# Recognizing a Helix of a Bacterial Roadblock/LAMTOR2 Protein

A methionine, flanked by a lysine and a tyrosine, lies on a helix of a bacterial Roadblock/LAMTOR2 domain-containing protein. Its flexible, nonpolar side chain can mold itself to a variety of neighbors. This protein is the target for a helical minibinder of 65 residues.

Target sequence: MALFLNEKVYGVLKEDLHDFLDNSEANAVMLCDRGGNIIVHNGDSVNESADLISALVAGAFAATKELAAVLGEEEFTAIFHQGQNTSIFISAVGEEVLLLALFDYNTTAGLVKMYALNTINKIRGVFTDVEINSPDMKSDDPTASFVISKGPIFKEGD

Starting binder sequence: MEEYKKKMEELIEKSKGDEELNKQLKAMYEVFKEFIEDGESDEDLRELADYFFDAFEEFEEKRNQ

Folding the sequences together gives this model.
């Protein structure tokens, strides 16, 4: 299943992630699919390692789904890892997307989590519209004359 | 929810002598109110309230040390 983003949708998502960084004081934020492919990112700390970070995050989230099954939960919706220098918050955005945020001691986990939930609430509808517009290869719908297909969204150099 | 709102407003009033804390608490309270207006579940609202109170205590502990 592929997510198709046009430039308008990409711009809206990037602006919402920018607002998240400003409000939460996190260092970086990214949206990726459950396979670890980056959709959109913002902030300085996801530069040259972004693809590896997203892949590891997706794997970690999948592992916690297995843990949830053992405990009788359907899915844990979020993961928080506290590091010496950097902390990571990861949360589901619907069924197909993850939001992850990187932050340090200049903010608190509470503030990051609050603005992450707020941001997820704002952007959830974007991904619902994409699914409604049918990425399942029924692309001959005359009312949807264009499907703007861009490759995976990468930072500069991909 | 009434108890949480009252406590949040109380802490915001107490924080008026600390510009940075006051600004952050006001911002967090606006997020909480937005969730109420959006009709979010009581469980989500309680979770947000806990985040507010935890952030306040963390901030206060840093200041007092």
């Amino acid at each position: 299943m592929a997510l198709f983003l046009n430039e308008k949708v990409y711009g809206v998502l990037k602006e919402d992630l920018h607002d998240f960084l400003d409000n939460s004081e996190a260092n970086a934020v990214m949206l990726c699919d459950r396979g670890g492919n980056i959709i959109v990112h913002n902030g300085d700390s996801v530069n040259e390692s972004a693809d590896l970070i997203s892949a590891l995050v997706a794997g970690a989230f999948a592992a916690t789904k297995e843990l949830a099954a053992v405990l009788g939960e359907e899915e844990f919706t979020a993961i928080f890892h506290q590091g010496q220098n950097t902390s990571i918050f990861i949360s589901a955005v619907g069924e197909e997307v993850l939001l992850l945020a990187l932050f340090d001691y200049n903010t608190t986990a509470g503030l990051v989590k609050m603005y992450a939930l707020n941001t997820i609430n704002k952007i959830r509808g974007v991904f619902t519209d994409v699914e409604i517009n049918s990425p399942d290869m029924k692309s001959d719908d005359p009312t949807a004359s264009f499907v703007i297909s861009k490759g995976p969204i990468f930072k500069e150099g991909d | 929810m009434e108890e949480y709102k009252k406590k949040m407003e109380e802490l915001i009033e107490k924080s008026k002598g600390d510009e940075e804390l006051n600004k952050q608490l006001k911002a967090m309270y606006e997020v909480f109110k937005e969730f109420i207006e959006d009709g979010e579940s009581d469980e989500d609202l309680r979770e947000l309230a806990d985040y507010f109170f935890d952030a306040f205590e963390e901030f206060e502990e840093k200041r007092n040390q």

The methionine is the target's M114. All structures and effects described here are predicted by a model, and none has been checked by experiment. Each design mutates the reference, meaning the best binder so far, and is compared with it.

## The binder's second and third helices

The first design changes E to K at position 40, in a loop, and E to Y at position 58, in the third helix. The starting binder has no reliable placement on the target, so neither glutamate has known partners. The pair is expected to lower affinity. The variant's placement is also uncertain, leaving the loss unexplained.

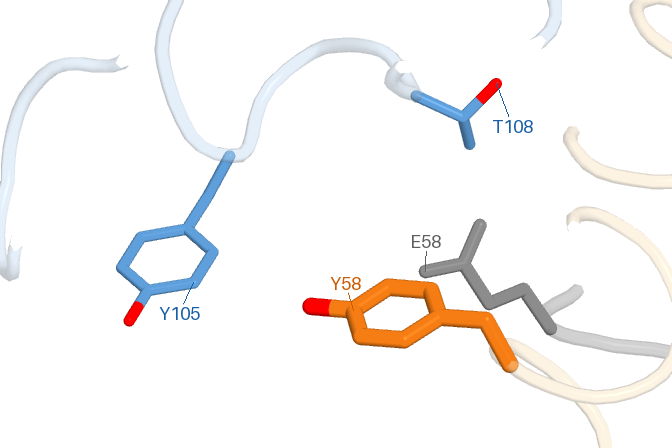
E to Y at position 58 with target Y105 and T108, the old side chain gray, the new one orange and the target's residues blue. Here and below, any dashes link polar atoms that lie close in one sampled model; the discussion ignores those that don't recur across predictions.

The next design changes E to Q at position 58, where the glutamate has no assignable contact. I'd call this a predicted loser for binding. Glutamine keeps the shape and drops the charge, but the binder still finds no definite site.

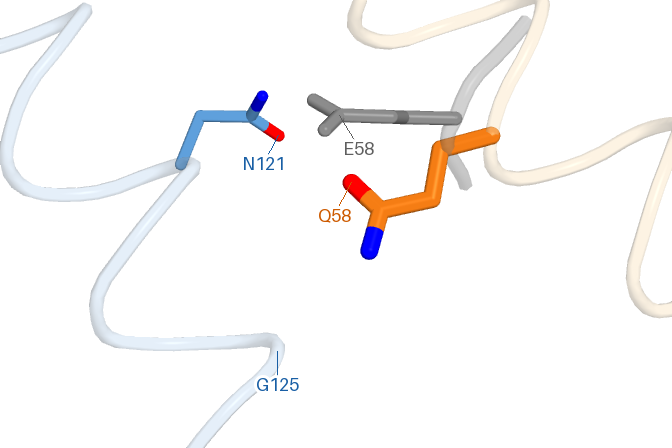
E to Q at position 58, the old binder laid onto the new pose, with target N121 and G125.

Another design replaces the same unplaced glutamate, E to F at position 58. The computed verdict is destabilizing for binding. The aromatic ring offers nonpolar surface, yet no credible complex forms around it.

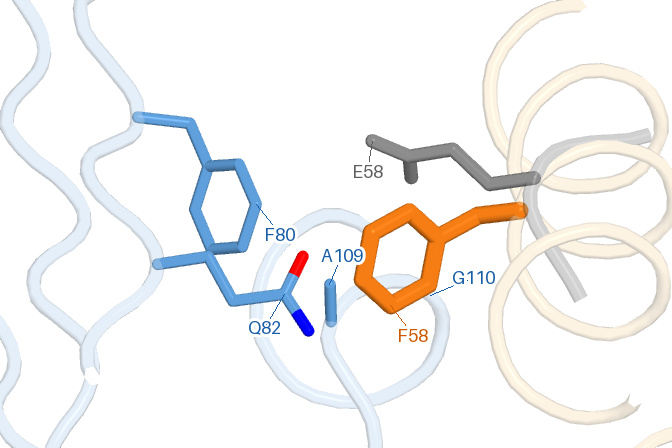
E to F at position 58, the old binder laid onto the new pose, with target F80, Q82, A109 and G110.

In the second helix, A to T at position 27 comes with F to L at position 35. Neither original residue has established partners. Predicted binding moves downward. The docking remains unresolved, and the two effects cannot be separated.

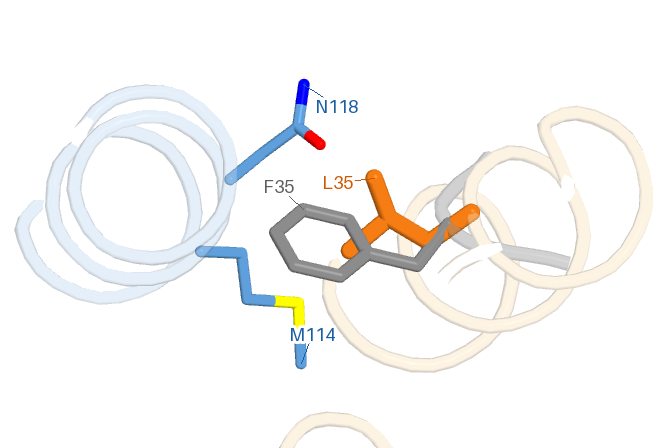
F to L at position 35, the old binder laid onto the new pose, with target M114 and N118.

F to L at position 32 is then paired with E to Q at position 58, again at residues whose contacts are unknown. Against the reference, the variant is predicted to bind more weakly. It has no dependable orientation from which to read a cause.

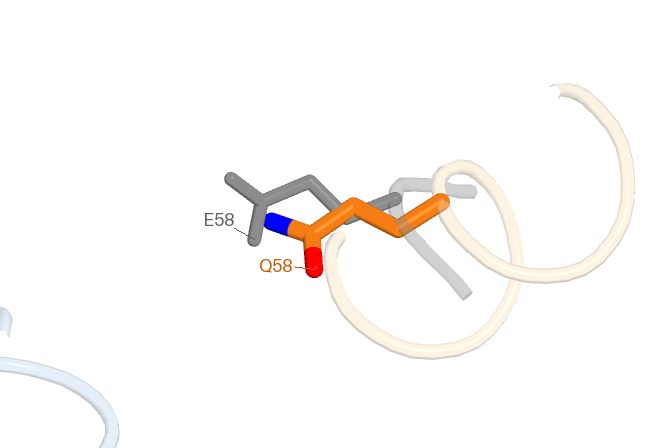
E to Q at position 58, the old binder laid onto the new pose, with no target residue close enough to draw.

The following design combines Q to E at position 24 with F to L at position 32, both in the second helix and without known partners. Together they weaken modelled binding. No trustworthy contacts emerge, and the starting sequence remains the reference.

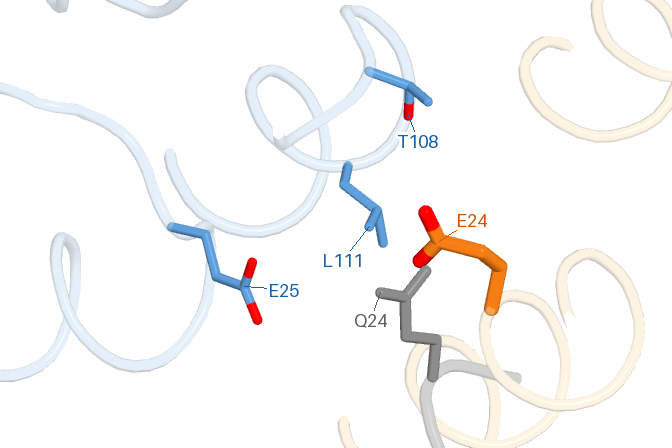
Q to E at position 24, with target E25, T108 and L111.

Next comes Q to K at position 24 alone, replacing that same unassigned glutamine. This mutation is expected to raise affinity greatly. The binder now takes a well-defined position, with K24 forming a salt bridge to the target's loop residue E25. The pairing of opposite charges probably helps select one orientation, in which the second and third helices lie against the helix bearing M114. This design becomes the reference.

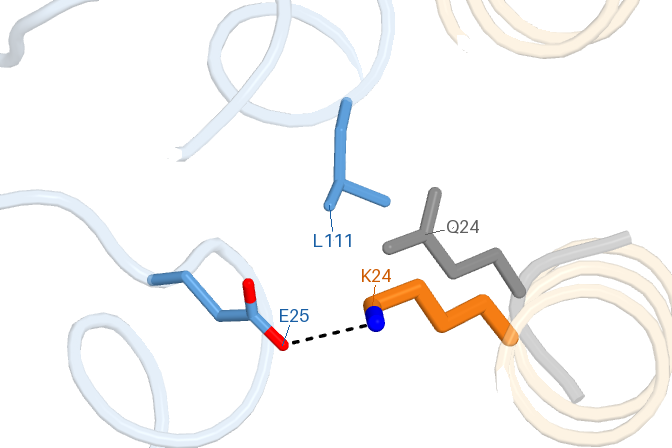
Q to K at position 24, with target E25 and L111.

## Around the target's M114 and L117

One design changes K to N at position 24 and L to V at position 48. In the reference, K24 pairs with target E25, while L48, on the third helix, rests against target M114 and L117. I'd call the combination a heavy loser in predicted binding. The defined complex disappears. Asparagine lacks the charge and valine has less reach, so either could be responsible.

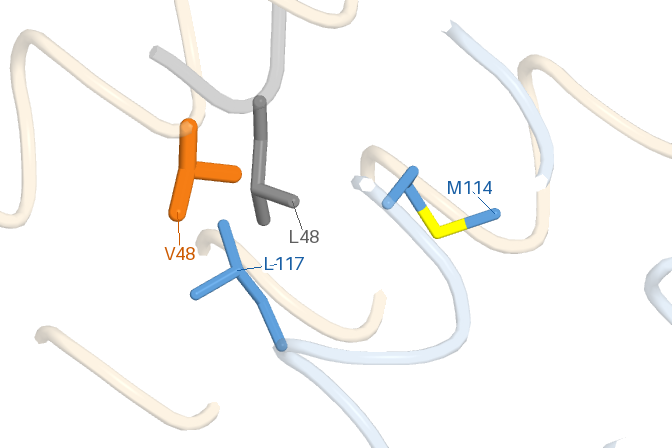
L to V at position 48, with target M114 and L117.

One helical turn along, the mutation is F to I at position 52, where the ring only grazes target M114. The computed verdict is stabilizing for binding. I52 makes real contact with the methionine, and the binder's E47 now meets target L117. The smaller, branched side chain may let the helix settle closer, suggesting that fit matters more here than bulk. I52 joins K24 in the reference.

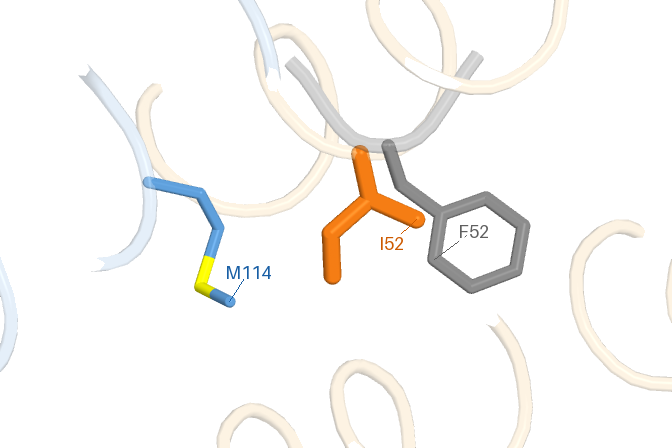
F to I at position 52, with target M114.

## The third helix along the target's surface

L to I at position 45 is combined with E to Q at position 58. L45 has no consistent contact with the target, whereas E58 lies against target T108 and hydrogen-bonds to it and to the backbone of G110. Predicted binding turns sharply downward. The binder loses its defined placement. Suspicion falls on position 58 because of its contacts, although this pair alone cannot settle the matter.

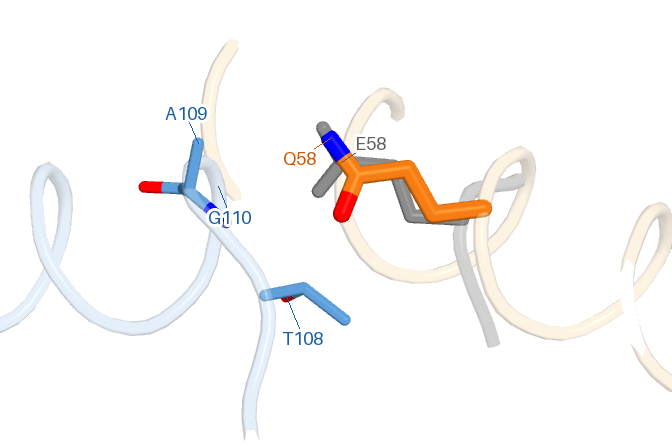
E to Q at position 58, the variant laid onto the reference pose, with target T108, A109 and G110.

The next mutation is L to F at position 48, where leucine nestles against target M114 and L117. Against the reference, the variant is predicted to bind far more weakly. No reliable complex remains. Both side chains are hydrophobic, so shape is the likely issue: a broad, rigid ring may not fit the space that leucine fills.

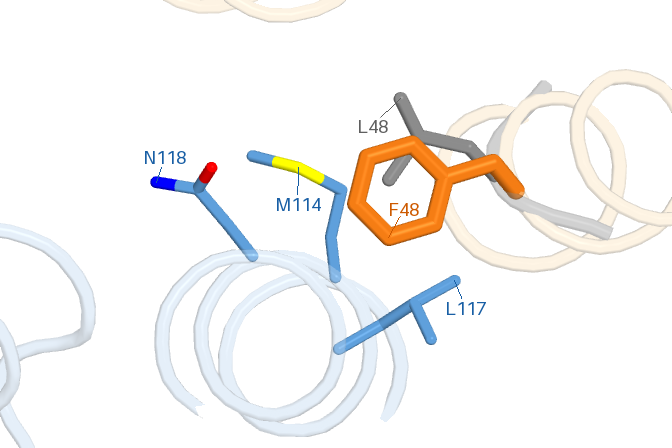
L to F at position 48, the variant laid onto the reference pose, with target M114, L117 and N118.

E to Q at position 58 now appears alone on this reference, altering the side chain that bonds to target T108 and the G110 backbone. It greatly weakens modelled binding. The placement becomes uncertain, so this mutation suffices to account for the loss seen with I45. G110 lies at the start of a helix, where free backbone NH groups and a partial positive charge commonly favor a carboxylate. A neutral amide is probably a poor substitute.

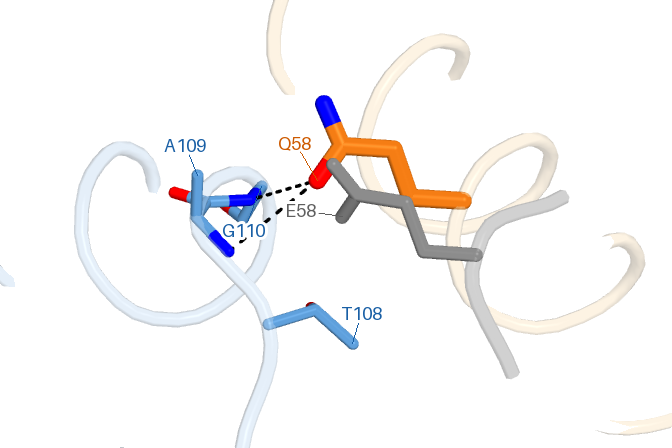
E to Q at position 58, with target T108, A109 and G110.

## The edges of the interface

E to V at position 60 changes a third-helix residue with no lasting target contact. It is expected to lower affinity steeply. The binder no longer docks in a definite way, which the contacts do not explain. Valine is a poorer helix former than glutamate and may unsettle the segment carrying the binder's E58 and K62.

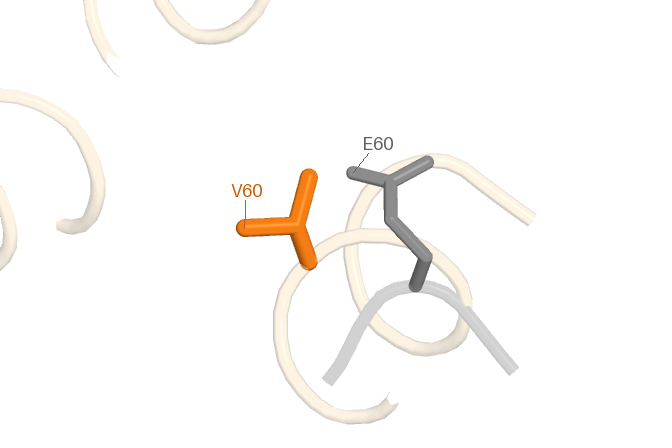
E to V at position 60, the variant laid onto the reference pose, with no target residue close enough to draw.

On the second helix, A to V at position 27 enlarges a residue that just brushes target Y115. I'd call it a loser for predicted binding, by a wide margin. The docking becomes unreliable. Valine may crowd the tyrosine or strain the helix, so a light contact need not mean there is room to fill.

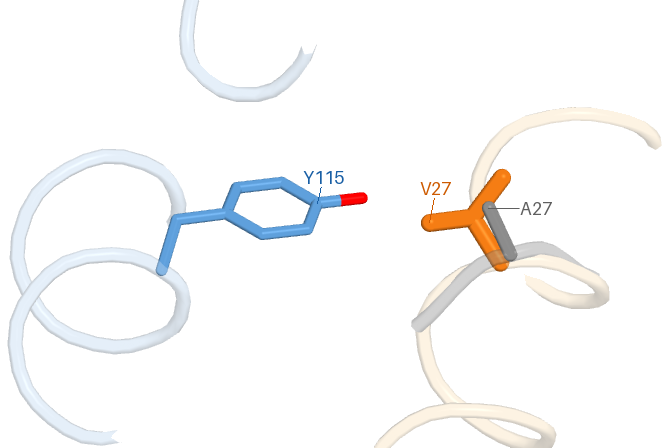
A to V at position 27, with target Y115.

Near the binder's C-terminus, K to Y at position 62 replaces a lysine that hydrogen-bonds to the backbone of target Y105 and T107. The computed verdict is strongly destabilizing for binding. Y62 makes no persistent contact, and the binder's K24 loses a contact with target L111 that it has in this reference. Lysine's flexible chain and ammonium tip can probably reach several loop carbonyls in a way that a stiff phenol cannot.

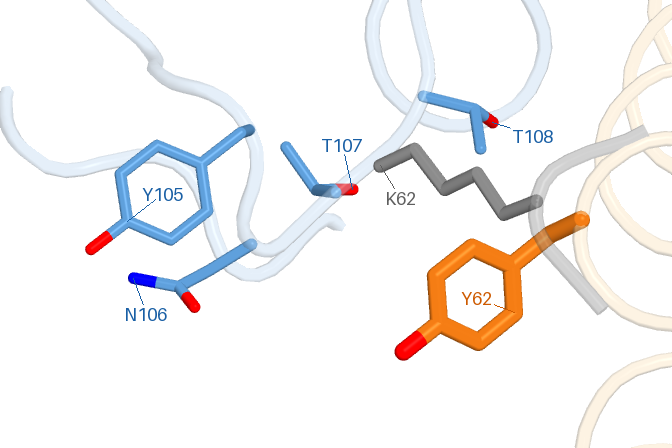
K to Y at position 62, with target Y105, N106, T107 and T108.

## The target's E25 and the patch around N121

K to Y at position 24 comes with F to K at position 35. K24 pairs with target E25 and leans on L111, while F35 covers target L117, N118 and N121. Predicted binding falls steeply. The model can no longer place the binder with confidence. One mutation removes an ion pair and the other puts a charge where a ring was packed, so either may do the damage.

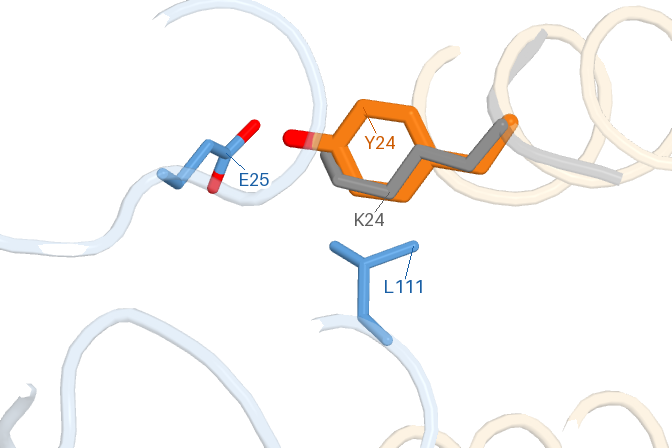
K to Y at position 24, the variant laid onto the reference pose, with target E25 and L111.

Another design joins L to I at position 45 with E to Q at position 47. L45 has no regular target partner, and E47 lies against target L117. Against the reference, the variant is predicted to bind more tightly. I45 still has no regular partner, and Q47 keeps the L117 contact. The gains appear nearby: the binder's E40 meets target N121, and its D44 forms a hydrogen bond to N121 and a salt bridge to R124. A neutral amide may sit more easily beside leucine, or isoleucine may adjust the binder's own packing, but neither mutation is isolated. Both enter the reference.

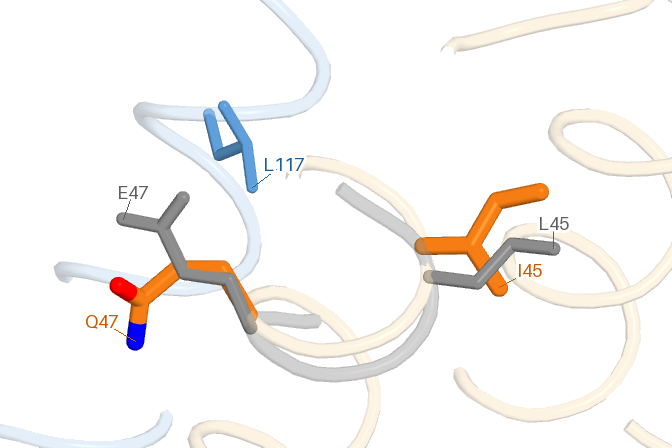
E to Q at position 47 and L to I at position 45, with target L117.

## The flanks of the target's helix

Y to N at position 51 is paired with E to Q at position 58. Y51 spreads over target K113, M114 and L117, while E58 bonds to target T108 and the G110 backbone. The pair greatly weakens modelled binding. No convincing complex survives. Asparagine offers much less packing surface than tyrosine, but Q58 is already very costly alone, so the share due to position 51 is unknown.

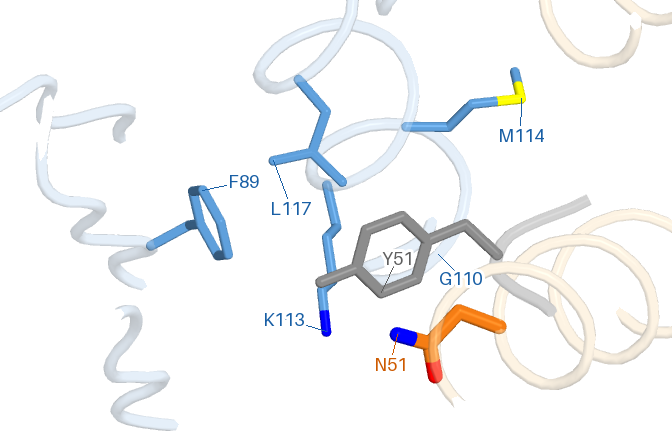
Y to N at position 51, with target F89, G110, K113, M114 and L117.

K to L at position 24 replaces the lysine that forms the salt bridge to target E25. It is expected to lower affinity substantially. L24 does settle against target L111, but the ion pair is gone. The binder's M28 also loses target Y115, its D44 loses the hydrogen bond to N121, and its F59 loses L111. These scattered losses suggest that the charge helps align the whole interface, a role that local nonpolar contact does not replace.

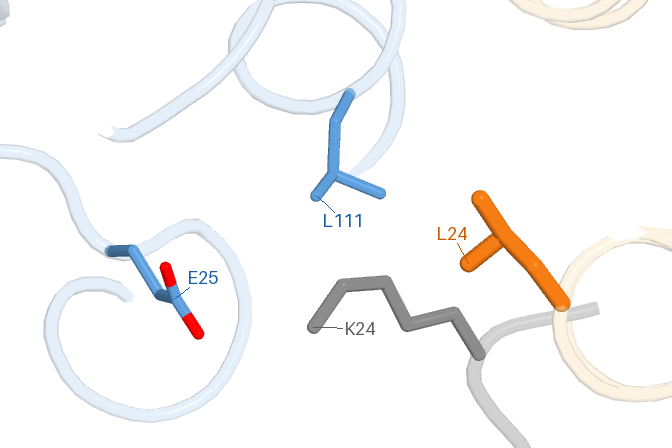
K to L at position 24, with target E25 and L111.

## The assembled interface

The best design overall carries Q to K at position 24, L to I at position 45, E to Q at position 47 and F to I at position 52. It has a confidently modelled interface and is predicted to bind far better than the starting sequence.

Final binder sequence: MEEYKKKMEELIEKSKGDEELNKKLKAMYEVFKEFIEDGESDEDIRQLADYIFDAFEEFEEKRNQ

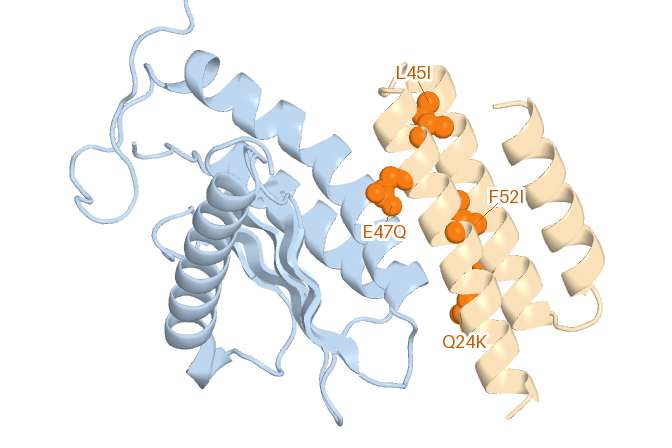
The whole final complex, with the target pale blue, the binder pale orange and the side chains that differ from the start as orange spheres.

The predictions favor a closely fitted nonpolar center. The binder's M28, V31, L48, Y51 and I52 surround target M114, with F35 and Q47 against L117, and A55 and F59 against L111. Leucine is preferred to phenylalanine at position 48, and isoleucine to phenylalanine at position 52. Several of the other packing residues are never varied alone, so their support comes mainly from the modelled structure.

Around that center, the predictions favor charged anchors: lysine at position 24 for target E25, glutamate at position 58 for T108 and the G110 backbone, and lysine at position 62 for the backbone of Y105 and T107. At the opposite end, the binder's E40 and D44 engage target N121, and D44 also pairs with R124, in a design that carries I45 and Q47 together.

The changes to avoid, by these predictions, are neutral replacements at positions 24, 58 and 62, an aromatic ring at position 48, and valine in place of either the small A27 or the helix-favoring E60.